# Fitting a nanobody to a GntR-type helix-turn-helix protein

The site poses a problem of mixed chemistry: a binder must cover a leucine-rich patch, satisfy the backbone of an exposed strand and accommodate nearby glutamates. The target is an HTH gntR-type domain-containing protein from Eubacteriales, possibly just one domain of it. All structures and outcomes here are computed predictions, untested by experiment.

Target sequence: MLELNYRDARPIYEQIKDGLRRLILSDVIRQDEKLPSVRELASQLAINPNTIQKAYRELEQEGYVYTVSGRGSFAAPLSDVRSGRQEILLEQFDETVTELLYLKKDPDELKKRIDELQQGGAKS

Starting nanobody: EVQLVESGGGLVQPGGSLRLSCTTSTSISRLFSMGWYRQAPGKQRELVASITSDGSINYADSMKGRFTISRDNARNTVFLEMNNLTTEDTAVYYCNADQKVMKYFSLSYWGQGTQVTVSS

Residues are numbered sequentially along each chain, without an antibody numbering scheme. Every replacement is in the binder, and each mutant is built on and compared with the running best, initially the starting nanobody.

## The hydrophobic patch and the paired strand

Q: What does F105S, in the binder's CDR3 loop, do?

A: The mutant is a far poorer predicted binder and is dropped. F105 rests against target L2, L20, P36 and L41, whereas with serine no reliable complex emerges. A small polar side chain probably leaves this greasy patch unfilled.

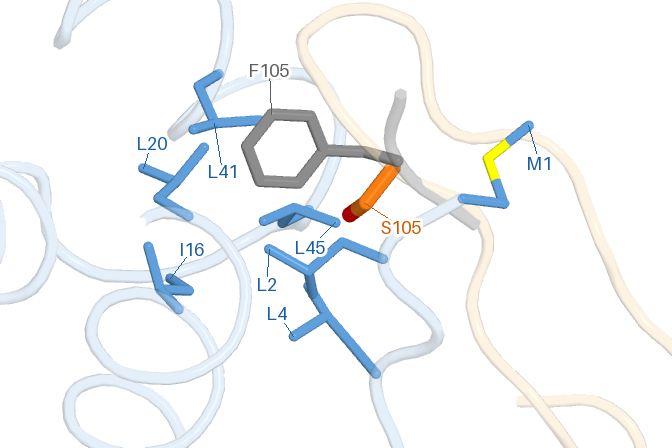
F105S laid onto the earlier pose near target L2, L20 and L41, with the old side chain gray, the new one orange and target residues blue. The close-ups each come from a single predicted structure, whose polar contacts are dashed; some don't hold up in repeat predictions, and the text doesn't count them.

Q: How do S106A and L107I fare together?

A: They give a better predicted binder, which becomes the running best. Like serine, A106 touches target M1 and forms backbone hydrogen bonds with target L2 and L4. I107 keeps leucine's contacts with target Y6 and L45, while binder V101 loosens from that L45. The contacts offer no clear reason for the gain.

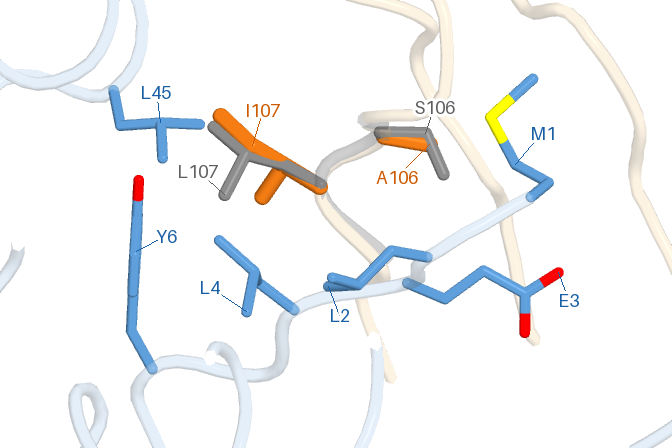
S106A and L107I beside target M1, L2, L4, Y6 and L45.

Q: What follows from M102Y?

A: A far poorer predicted binder results, and methionine stays. M102 lies across target P36, E40, L41 and Q44, but the tyrosine mutant has no dependable pose, leaving the cause unclear.

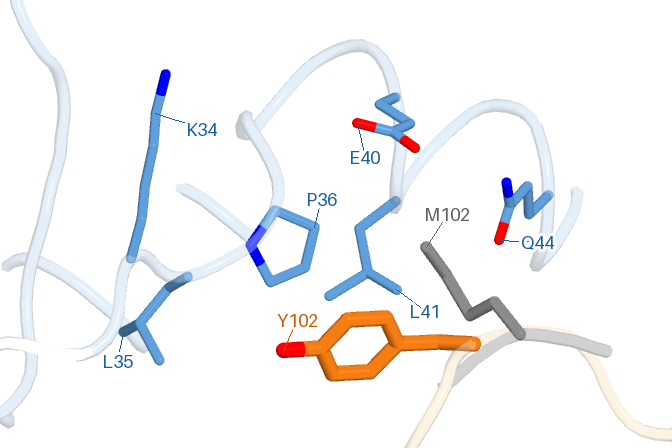
M102Y near target P36, E40, L41 and Q44.

Q: What does adding a hydroxyl through F105Y do?

A: It makes a far poorer predicted binder, so phenylalanine remains. The ring still meets target L2, P36 and L41 but loses L20. A hydroxyl is probably costly to bury among these nonpolar side chains.

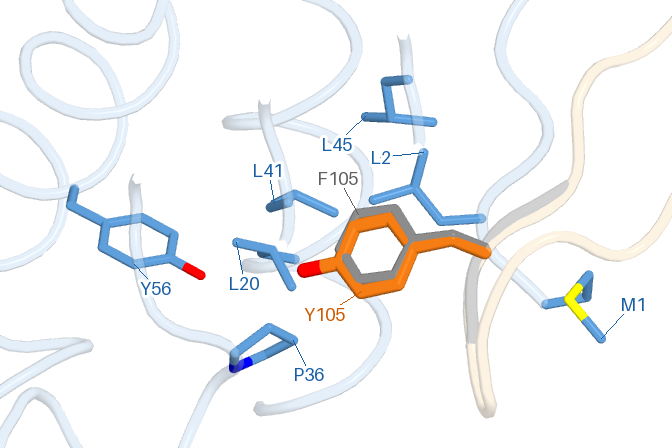
F105Y among target L2, L20, P36 and L41.

Q: What happens on reverting one position with I107L?

A: Predicted binding is about the same, and I107 is kept. Either isomer contacts target Y6 and L45. Since this mutant retains A106, the earlier gain probably comes from S106A, perhaps because a methyl suits target M1 better than a hydroxyl.

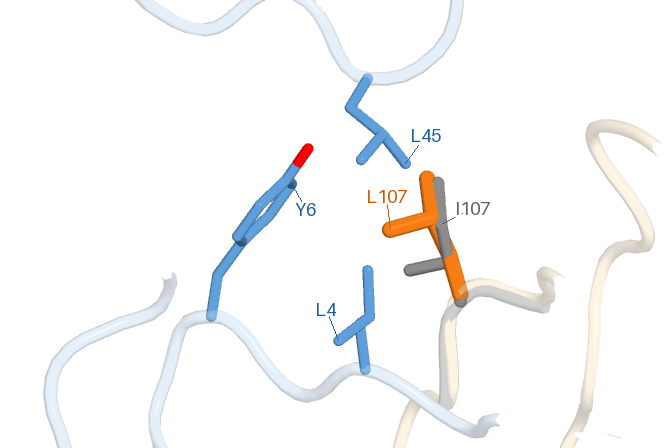
I107L beside target L4, Y6 and L45.

## The flanks of CDR3 and their neighbours

Q: How does D98L, near the start of CDR3, perform?

A: This is a better predicted binder and the new running best. D98 holds a negative charge close to target E3. Leucine keeps the contact without the charge, which plausibly relieves repulsion.

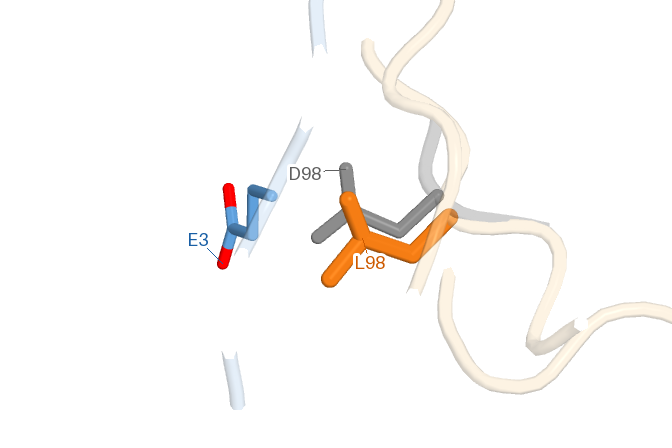
D98L next to target E3.

Q: What comes of pairing M102F with I107A?

A: The pair yields a far poorer predicted binder and is set aside. No trustworthy pose remains to inspect. Alanine could leave target Y6 and L45 uncovered, and phenylalanine could fit awkwardly by target P36 and L41, but the effects cannot be separated.

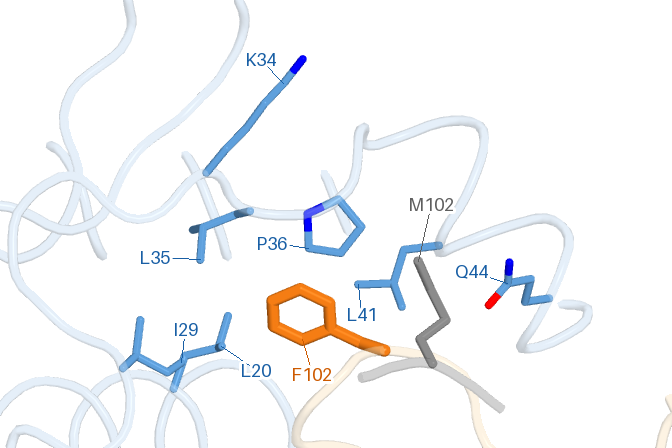
M102F near target L35, P36, L41 and Q44.

Q: And F32Y, in CDR1, together with I107T?

A: The mutant is a poorer predicted binder and is not kept. Either ring at position 32 touches target M1. T107 holds target Y6 but loses L45, while binder V101 gains target Q44. Reduced nonpolar coverage at 107 may be the cost, though F32Y could contribute.

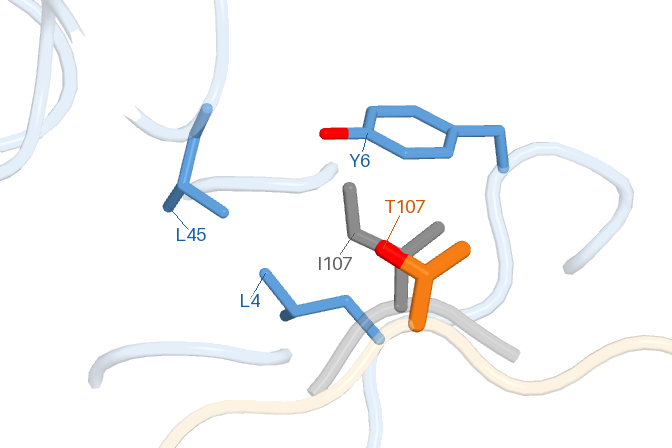
I107T beside target L4, Y6 and L45.

Q: What is the effect of Q99K with M102F?

A: Again the predicted binder is poorer, and the running best stands. Neither residue at 99 touches the target consistently. F102 preserves methionine's contacts with target P36, E40, L41 and Q44, and binder Y104 gains target L23. These contacts do not explain the decline or assign it to either replacement.

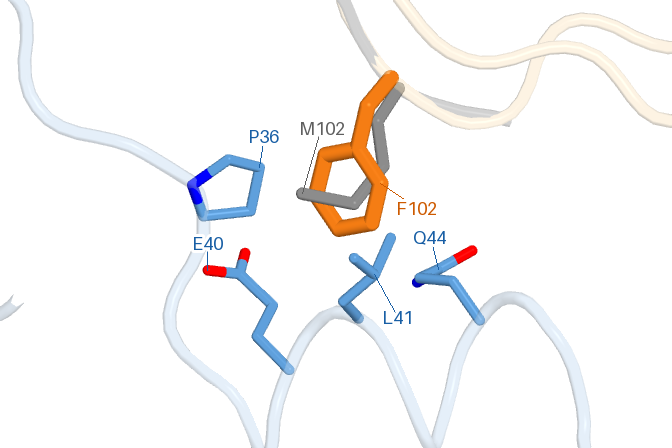
M102F against target P36, E40, L41 and Q44.

Q: How do L98Q and I107D turn out?

A: Together they make a far poorer predicted binder, which is discarded. Before, L98 touches target E3 and I107 covers target Y6 and L45; afterwards, the model cannot place the nanobody confidently. A carboxylate on that nonpolar surface is a likely liability, although L98Q may share the blame.

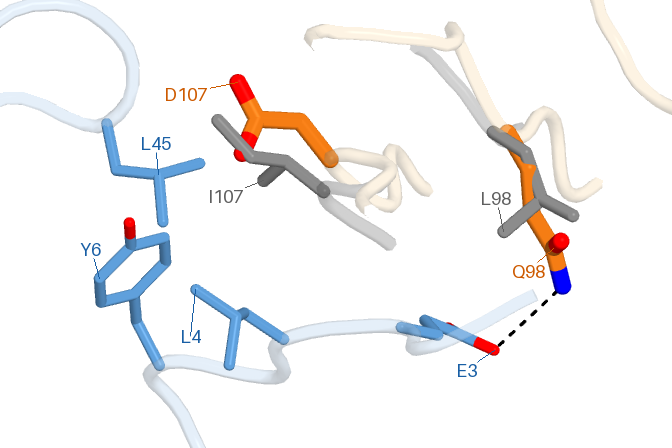
L98Q and I107D near target E3, L4, Y6 and L45.

Q: What does S108Y do at the end of the paired strand?

A: It produces a far poorer predicted binder, so serine stays. Tyrosine retains the backbone hydrogen bond to target L4 and adds contact with target E3. Nothing in these contacts accounts for the drop, a reminder that extra contact need not help.

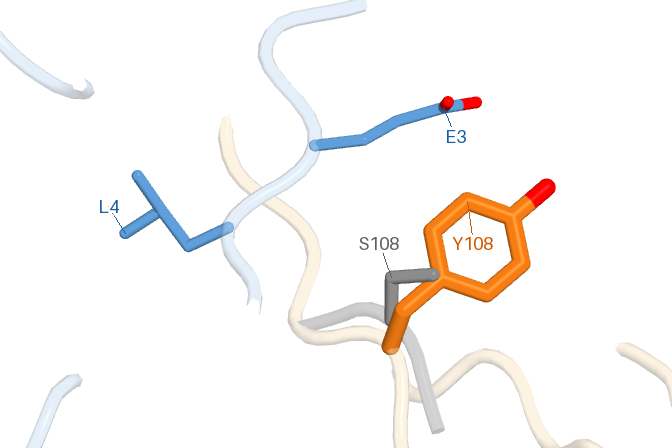
S108Y beside target E3 and L4.

## The CDR3 tip and CDR1

Q: What results from Y104F with F105L?

A: The combination is a far poorer predicted binder and is not carried forward. F104 keeps its backbone bond to target L2 and its contact with I29, but exchanges target V28 and E33 for L23, losing the hydrogen bond to E33. L105 keeps target L2 but trades L20, P36 and L41 for L4 and L45. Either rearrangement could be responsible.

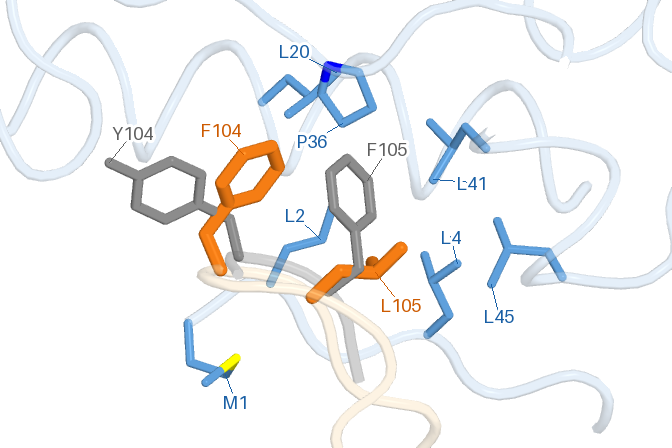
Y104F and F105L near target L2, L4, L20, P36, L41 and L45.

Q: What about R30S, in CDR1, with V101I?

A: The predicted binder is neither better nor poorer, and the running best is unchanged. Position 30 has no lasting target contact in either form. V101 only grazes target Q44 and L45, while the longer isoleucine settles against L45, with no net benefit in this pairing.

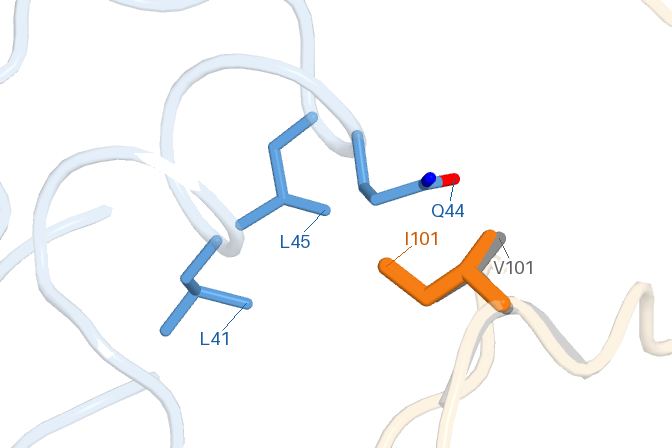
V101I near target L41, Q44 and L45.

Q: How does M102Y fare now that the binder carries L98?

A: Here it gives a better predicted binder and becomes the running best. Tyrosine keeps target P36, E40 and Q44 but leaves L41. Binder V101 gains target Q44, and binder K103 gains target P36 while losing its salt bridge to target E33. Binder Y104 gains target L20 but gives up V28 and the hydrogen bond to E33.

The loop appears to reseat, trading polar bonds for packing. Only D98L distinguishes this mutant from the earlier M102Y, so removing the repulsion may let the loop accommodate tyrosine, though the contacts do not establish this.

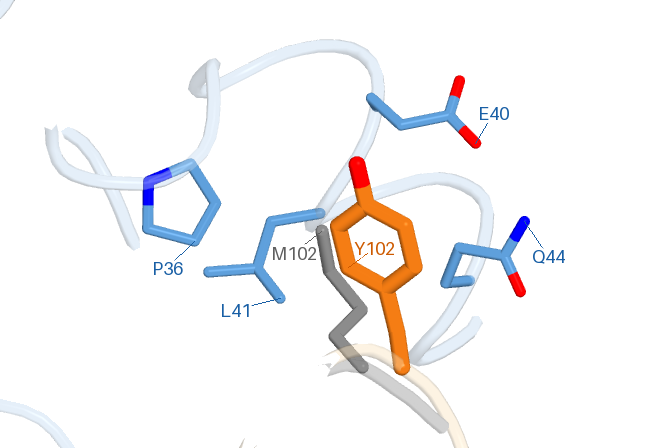
M102Y beside target P36, E40, L41 and Q44.

Q: What happens with Y102I and F105P?

A: A far poorer predicted binder emerges, and neither replacement is kept. Y102 covers target P36, E40 and Q44, and F105 now meets target L2, L41 and L45; the mutant has no credible pose. Both rings are gone, and proline may also distort the neighbouring strand pairing, but neither replacement is isolated.

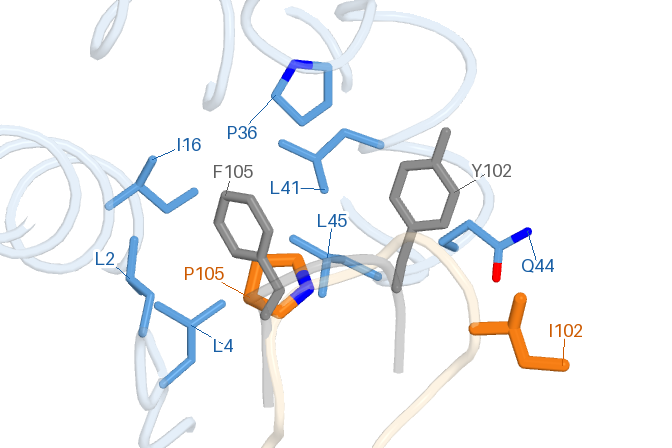
Y102I and F105P laid onto the earlier pose near target L2, P36, L41, Q44 and L45.

## What this target wants

The overall best carries D98L, M102Y, S106A and L107I. It is a far better predicted binder than the start, with a moderately confident interface.

Final nanobody: EVQLVESGGGLVQPGGSLRLSCTTSTSISRLFSMGWYRQAPGKQRELVASITSDGSINYADSMKGRFTISRDNARNTVFLEMNNLTTEDTAVYYCNALQKVYKYFAISYWGQGTQVTVSS

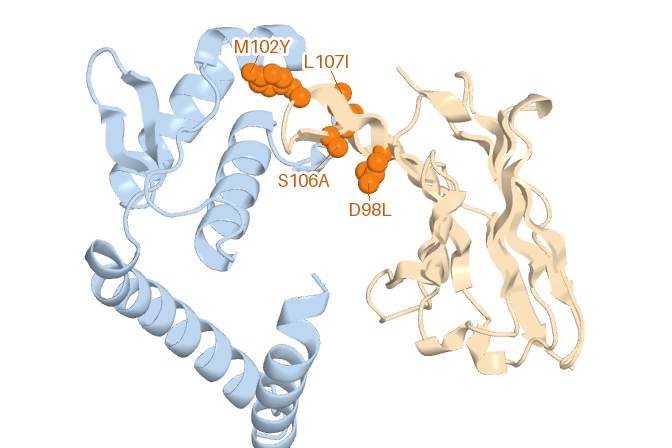
The final complex, with the target pale blue, the binder pale orange and the side chains that differ from the start as orange spheres.

The predictions favor a CDR3 whose backbone, at binder positions 104, 106 and 108, pairs with target L2 and L4, while F105 fills the patch formed by target L2, L41 and L45. Around this core they favor alanine at binder 106, isoleucine or leucine at 107 beside target Y6, and uncharged leucine at 98 beside target E3. Tyrosine at binder 102 is favored only with L98 present. Binder Y104 covers target L20, L23, I29 and P36, though its hydrogen bond to target E33 appears dispensable.

The predictions argue against serine or tyrosine at binder 105, tyrosine at 108 and a negative charge facing target E3. More tentatively, since each came with another replacement, they also disfavor small, polar or charged side chains at binder 107.